# Side-chain edits in a minibinder against Periphilin-1

The target was Periphilin-1 from Cypriniformes, possibly a single domain of the protein.

Target sequence: MSPTDVRLFQLYKQDCETLGMVVKMLVSKDPTLEQKLLTALKKNLVDIRGKCLENLSQFISEVNALLKPDKPNHNP

Starting binder sequence: MKEILKKRGNKPLEQIKKIFDKNVKQIEKIVKEKGFDEETKKAVKNMKKKFKKSFKEKQKLVEEIVDKKFS

Here is the predicted structure of the unmutated complex.
């Protein structure tokens, strides 16, 4: 794992945590919002995880495959 | 070649940004309709600012990944 990959993942984690904190604040102040906001939050986090992780992983793999340093060893 | 890779890397970032922006707009509508206090309105505004700064940093990180592979 490169430091840049770790930083990208941290930024998404922080943004998801920020969104969750605001939703929890809203539910704490108005409990009638609990089902509506938690349902929407879960759906959005599933969508972000699917698109974010897959697309970024594909991009990182494609960039890494373009230029590799000297080949390491014989056995795969 | 660099420009193509940078555009490719930005595309998933923009798609995810749209999801976050849609969530922020939904929350802003609820806060307006329900008349939440100023603490809550400020928290939503600060979240919006953090997402904007985070998006810019993600774009820079993608640029660095591409640039380091070609230099």
């Amino acid at each position: 794992m490169s430091p840049t990959d770790v930083r990208l993942f941290q930024l998404y984690k922080q943004d998801c945590e920020t969104l969750g904190m605001v939703v929890k604040m809203l539910v704490s102040k108005d409990p009638t919002l609990e089902q509506k906001l938690l349902t929407a939050l879960k759906k959005n986090l599933v969508d972000i995880r699917g698109k974010c992780l897959e697309n970024l992983s594909q991009f990182i793999s494609e960039v890494n495959a373009l230029l590799k340093p000297d080949k390491p060893n014989h056995n795969p | 070649m660099k420009e193509i890779l940078k555009k490719r890397g930005n595309k998933p970032l923009e798609q995810i940004k749209k999801i976050f922006d849609k969530n922020v707009k939904q929350i802003e509508k609820i806060v307006k309709e329900k008349g939440f206090d100023e603490e809550t309105k400020k928290a939503v505004k600060n979240m919006k600012k953090k997402f904007k700064k985070s998006f810019k940093e993600k774009q820079k990180l993608v640029e660095e990944i591409v640039d380091k592979k070609f230099s």

All structures and binding effects described here were computed, not measured.

## Trial 1

P12->Q + I30->M + D37->E left predicted binding essentially unchanged, and the starting design remained the incumbent. Binder Q12 lay against target N55 as the proline had, and the longer acid at loop position 37 preserved the salt bridge to target K29. In helix 1, M30 kept target L37 while exchanging L33 for K36.

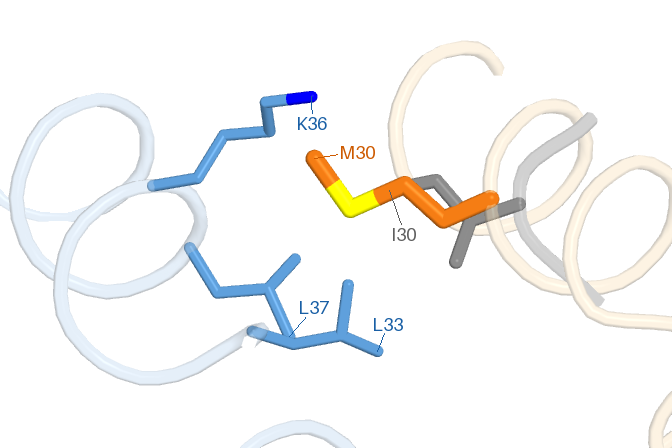
I30->M beside target L33, K36 and L37, with the old side chain gray, the new one orange and target residues blue. The close-ups each come from a single predicted structure, whose polar contacts are dashed; only those that persist from model to model count as bonds in the text.

## Trial 2

I19->K + F20->N + I65->K was predicted to improve binding, and all three edits were carried forward. In helix 1, K19 retained the isoleucine's contacts with target N44, D47 and I48 and added a salt bridge to D47, while N20 gave up most of the phenylalanine's packing against target D15, C16 and I48. In helix 2, K65 left target T4 to pair with D5, lie along I60 and V63, and hydrogen-bond to N64. Lysine plausibly suited both sites because its aliphatic stem can cover nonpolar surface while its tip reaches an acid, although no edit was tested alone.

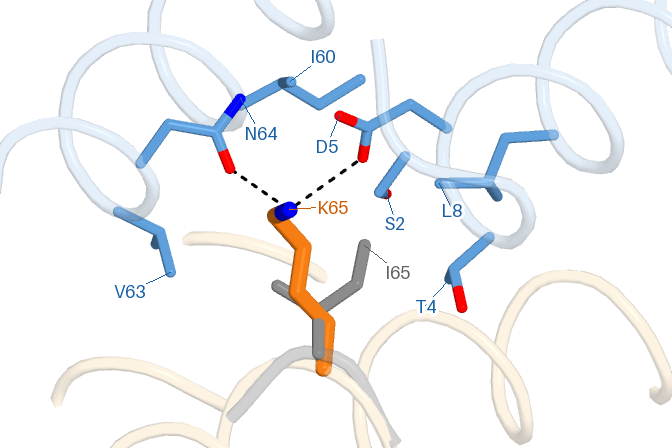
I65->K among target T4, D5, I60, V63 and N64.

## Trial 3

R8->I + N23->V + I30->M underperformed the incumbent in silico. In helix 1, I8 still touched target F59 but could not form the salt bridge to E62, and V23 stayed against target N44 without hydrogen-bonding to it. M30 kept its predecessor's partners and had been tolerated in trial 1, making the edits at 8 and 23 the likelier causes.

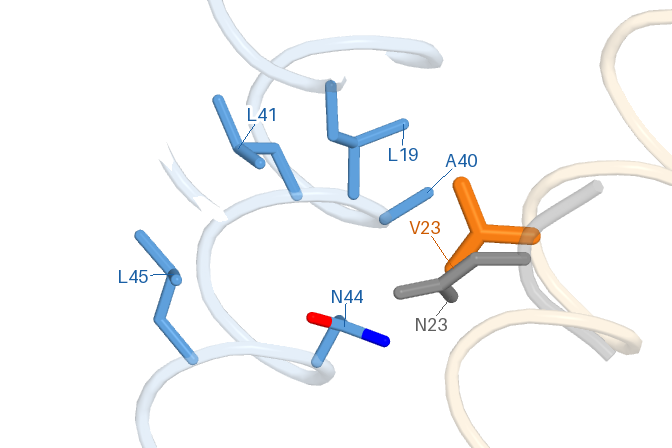
N23->V with target L19, A40, L41, N44 and L45.

## Trial 4

R8->F + F51->N + K65->Y produced a large predicted loss. Both new aromatic rings found nonpolar partners, F8 at target F59 and Y65 at target I60 and V63, but the salt bridges to target E62 and D5 disappeared. In helix 2, N51 also surrendered the phenylalanine's packing against target D15 and T18. Any of these changes could have contributed.

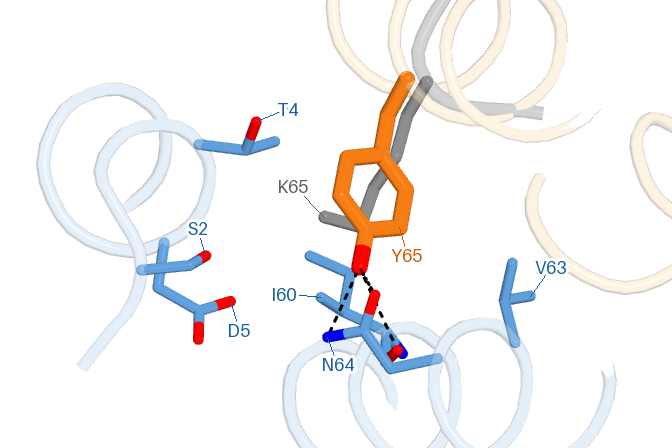
K65->Y near target T4, D5, I60, V63 and N64.

## Trial 5

E33->I + F36->L + K50->D performed on a par with the incumbent in silico and was not adopted. The binder's loop residue F36 had rested against target L26, K29, D30 and L33, whereas leucine only grazed L26 and L33. Binder positions 33 and 50 had little contact to lose. Despite its broad reach, the loop's aromatic ring appeared dispensable.

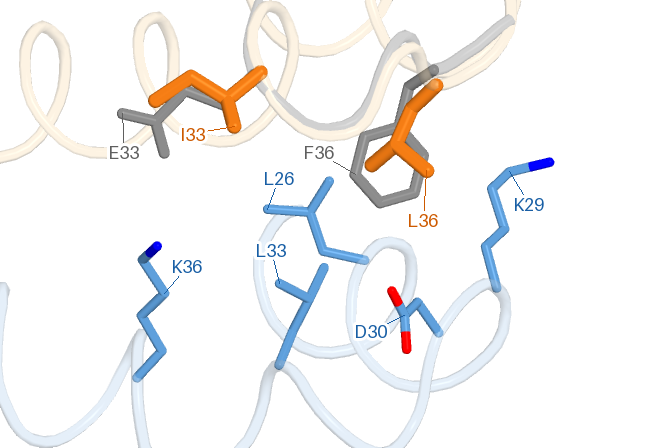
F36->L + E33->I with target L26, K29, D30, L33 and K36.

## Trial 6

L5->E + S54->T + E57->N was predicted to impair binding severely. In helix 2, T54 preserved the hydrogen bond to target D15, but N57 lost the salt bridge to target R7. In helix 1, E5 placed a charge near target L66 and L67, and binder R8 lost its pairing with target E62. The broken ion pairs offered a plausible, though unisolated, explanation.

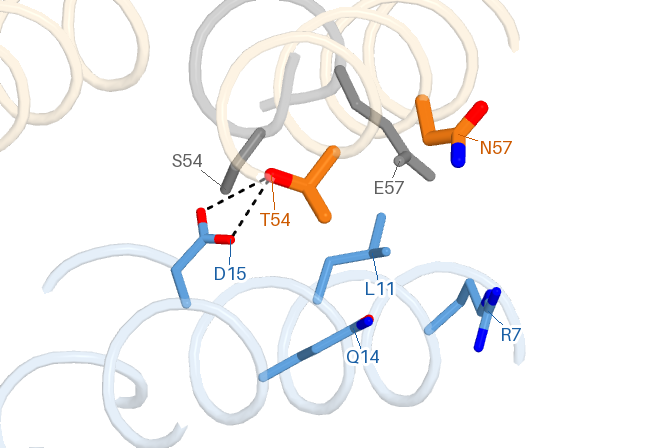
S54->T + E57->N opposite target R7, L11, Q14 and D15.

## Trial 7

The design with N23->G + Q26->L + K69->R was expected to be a weaker binder. Glycine removed the side chain that had hydrogen-bonded to target N44 and may also have destabilized helix 1. Binder L26 sat more loosely on target A40 than glutamine had. Near the end of helix 2, R69 conserved the charge but not the lysine's hydrogen bonds to the target backbone at V63, N64 and L66.

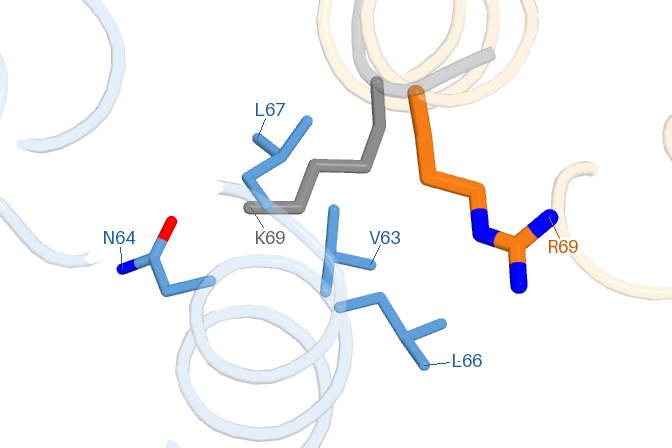
K69->R beside target V63, N64, L66 and L67.

## Trial 8

I16->F + F36->Q + S71->Q made no appreciable difference to predicted binding, and the incumbent stood. In helix 1, the larger F16 kept target I48, left C52 and extended to Y12, D15 and C16. Binder Q36 made no lasting contact, while the backbone of Q71 hydrogen-bonded to target K68. The edits may have been individually harmless or may have offset one another.

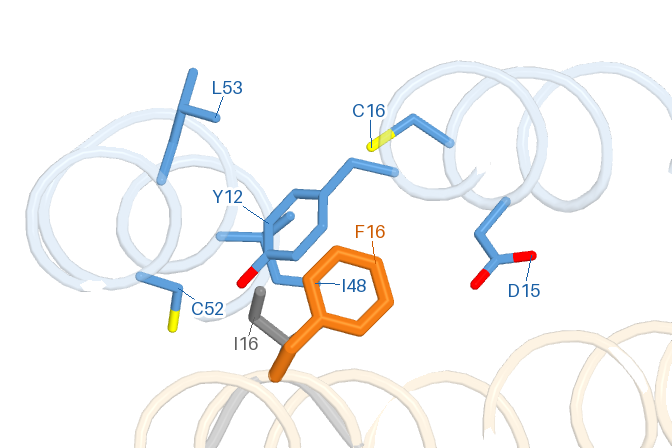
I16->F among target Y12, D15, C16, I48 and C52.

## Trial 9

L13->I + V31->F + V66->I was neutral in silico and was not retained. Binder position 13 remained at the fringe of target L56, and F31 found no stable partner despite its bulk. In helix 2, I66 settled more closely against target F59 than valine had, but this added nonpolar contact came with no net predicted benefit.

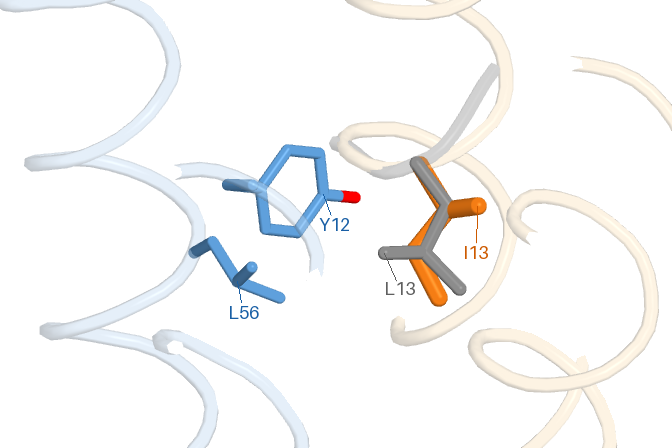
L13->I near target Y12 and L56.

## Trial 10

With L13->I + K34->A + T40->S, predicted binding stayed level and the incumbent was kept. Alanine at the end of helix 1 removed the salt bridge to target D30, and S40, early in helix 2, lost the threonine's hydrogen bond to target K29. Binder I13 remained marginal. These polar contacts flanking the binder's loop therefore seemed to contribute little.

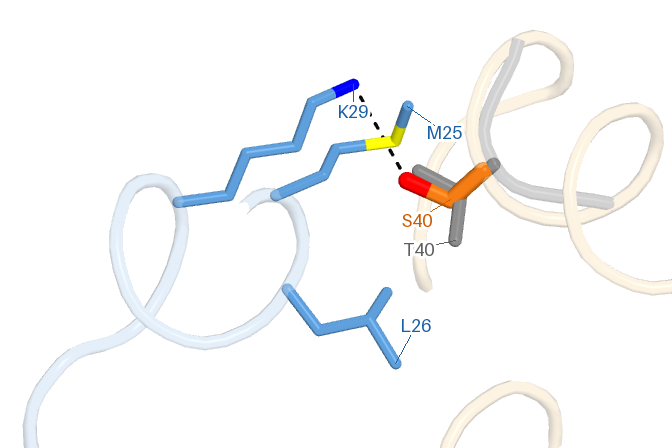
T40->S with target M25, L26 and K29.

## Trial 11

R8->P + P12->H + E57->W underperformed by a wide margin in silico. The salt bridges from binder 8 to target E62 and from binder 57 to target R7 both vanished, as in trial 6, although W57 still lay against target L11. H12 shifted from target N55 and L56 to F59, and binder I16 lost target I48 and C52, suggesting that relocating the proline had disturbed the seating of helix 1.

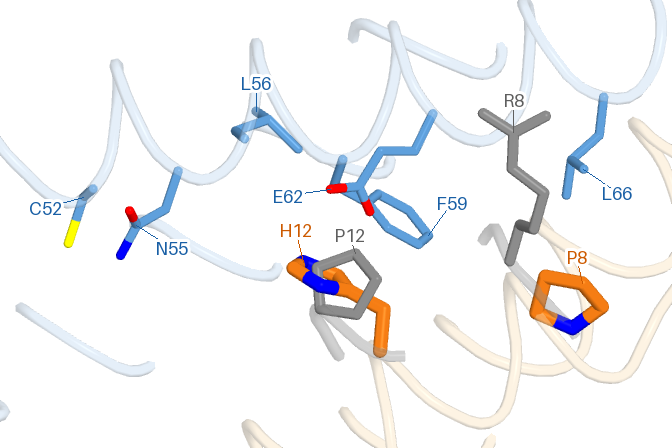
P12->H + R8->P with target N55, L56, F59, E62 and L66.

## Trial 12

K19->Y + N23->D + F36->L gave a design expected to be a much weaker binder. Y19 touched target I48 and C52 but lost N44 and the salt bridge to D47. D23 still hydrogen-bonded to target N44, yet brought a negative charge against the nonpolar L41, which may have been costly. Since F36->L had been tolerated in trial 5, the helix 1 edits were the more probable causes.

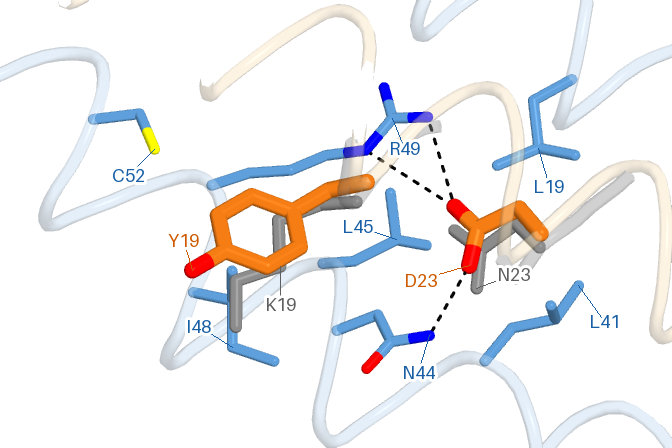
N23->D + K19->Y among target L41, N44, I48 and C52.

## Trial 13

L13->V + K22->Q + T40->A outperformed the incumbent in silico and replaced it. In helix 1, Q22 hydrogen-bonded to target N44, which the lysine had only brushed, and V13 withdrew from the target. Binder A40 traded a hydrogen bond to target K29 for simple packing, while binder N20 gained a hydrogen bond to target D15. The new polar contacts and alanine's preference for helices may have helped, but their effects could not be separated.

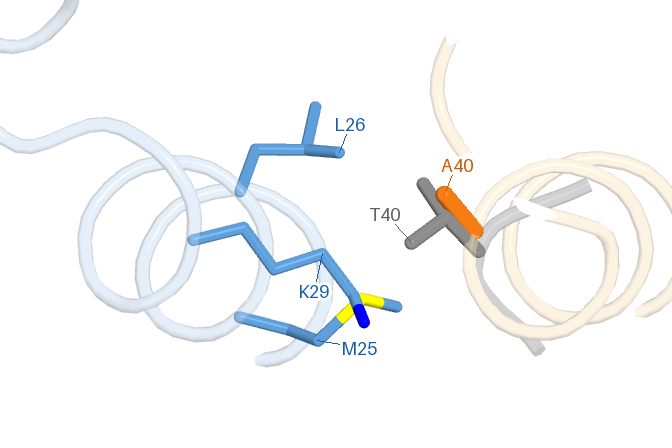
T40->A beside target M25, L26 and K29.

## Trial 14

P12->I + S54->R + K58->A yielded neither a predicted gain nor a loss and was set aside. A58 relinquished the salt bridge to target D15 and close contact with L8 and L11. One helical turn away, R54 formed its own bridge to target D15 and hydrogen-bonded to Q14 and T18, possibly compensating. Binder I12 kept target N55 and L56 and added F59.

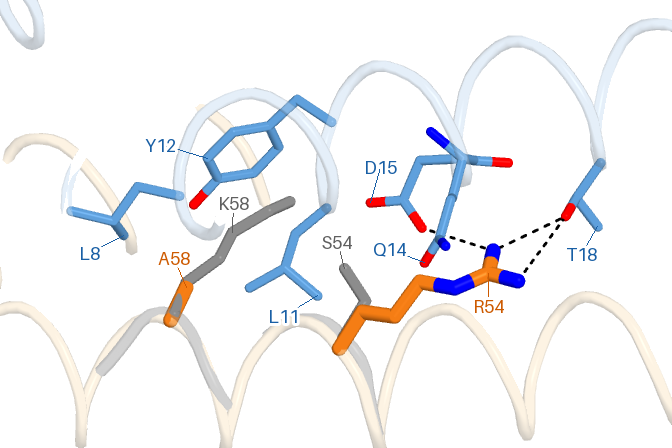
S54->R + K58->A opposite target L8, L11, Q14, D15 and T18.

## Trial 15

E33->I + K34->I + V66->P was predicted to impair binding greatly. I33 lost the salt bridge that glutamate made to target K36 in this incumbent, whereas I34 stayed against target L33. P66 lost contact with target F59, and binder R8 parted from target E62. Earlier substitutions at 33 and 34, and isoleucine at 66, had been tolerated, so distortion of helix 2 by proline was the most plausible cause.

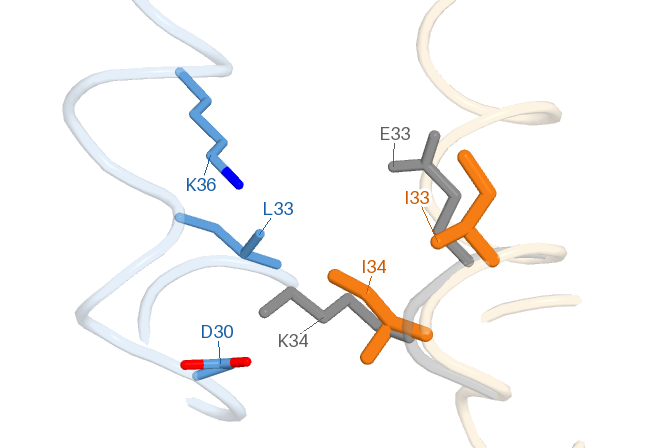
K34->I + E33->I near target D30, L33 and K36.

## Trial 16

Q15->A + F36->L + S54->R roughly matched the incumbent in silico and did not replace it. R54 again engaged target L11, Q14, D15 and T18, this time with binder K58 present. A15 replaced an already peripheral glutamine, and L36 loosened the loop's contacts. The contacts did not explain why arginine's richer network brought no net advantage.

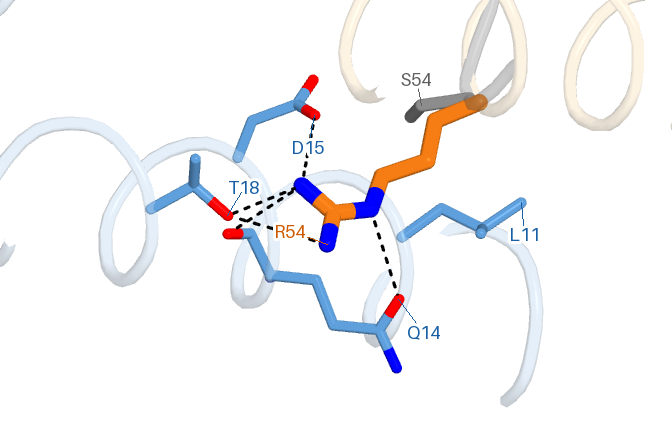
S54->R with target L11, Q14, D15 and T18.

## Trial 17

P12->D + K19->Y + I30->A resulted in a predicted loss. Y19 kept the lysine's packing partners, but its link to target D47 became a hydrogen bond instead of a salt bridge. A30 was too short to sit firmly against target L33, K36 and L37, and D12 put a charge next to target L56. The result was consistent with a preference for a cation at binder 19 without isolating it.

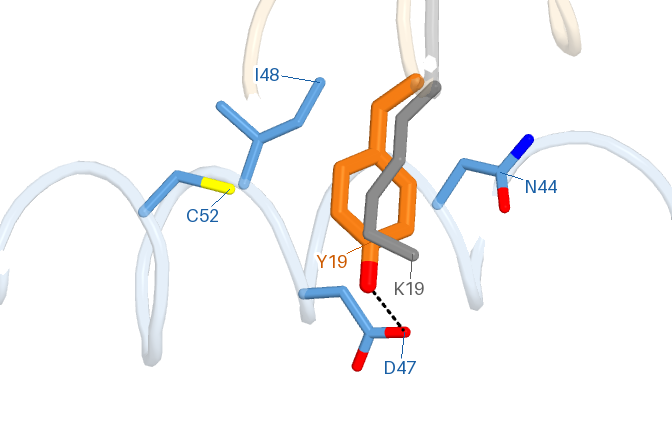
K19->Y beside target N44, D47, I48 and C52.

## Trial 18

K19->R + I27->V + L61->S left predicted binding about where it was and was not carried forward. R19 preserved the salt bridge to target D47 and contact with N44 and I48, suggesting that either basic residue could serve. V27 still reached target L41. In helix 2, S61 kept target L8 but lost T4 and R7, at no evident net cost.

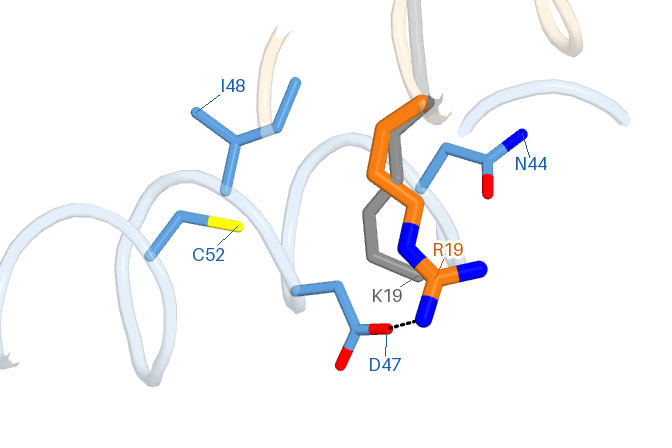
K19->R beside target N44, D47, I48 and C52.

## Final design

The best design was the incumbent from trial 13, which carried L13->V + I19->K + F20->N + K22->Q + T40->A + I65->K. It was expected to be a much stronger binder than the starting design, and its interface was modelled with confidence.

Final binder sequence: MKEILKKRGNKPVEQIKKKNDQNVKQIEKIVKEKGFDEEAKKAVKNMKKKFKKSFKEKQKLVEEKVDKKFS

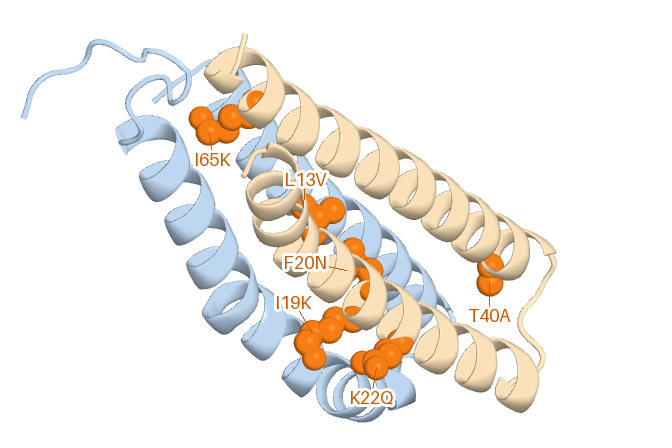
The final complex, with the target pale blue, the binder pale orange and side chains that differ from the start as orange spheres.

## What the target wanted from a binder

The predictions favored a helix pair that covered the target's nonpolar surface while pairing with the charges along it: binder R8 with target E62, lysine or arginine at binder 19 with target D47, binder E57 with target R7, and binder K65 with target D5. Every trial that broke one of these pairs underperformed, although always alongside other edits. Neutral amides at binder 22 and 23 suited target N44, and binder K69 suited the target backbone around V63 to L66.

Nonpolar contact came from binder I16, I27 and I30 in helix 1 and M47, F51, L61 and V66 in helix 2. The predictions tolerated other hydrophobic residues at 16, 27, 30 and 66, but added bulk brought no evident gain. They were also permissive at binder 13 and around the loop at 34 to 37.

The changes to avoid, by these predictions, were uncharged replacements at binder 8, 19, 57 or 65, even when packing survived; valine, glycine or aspartate at 23; and new prolines at helical positions 8 and 66.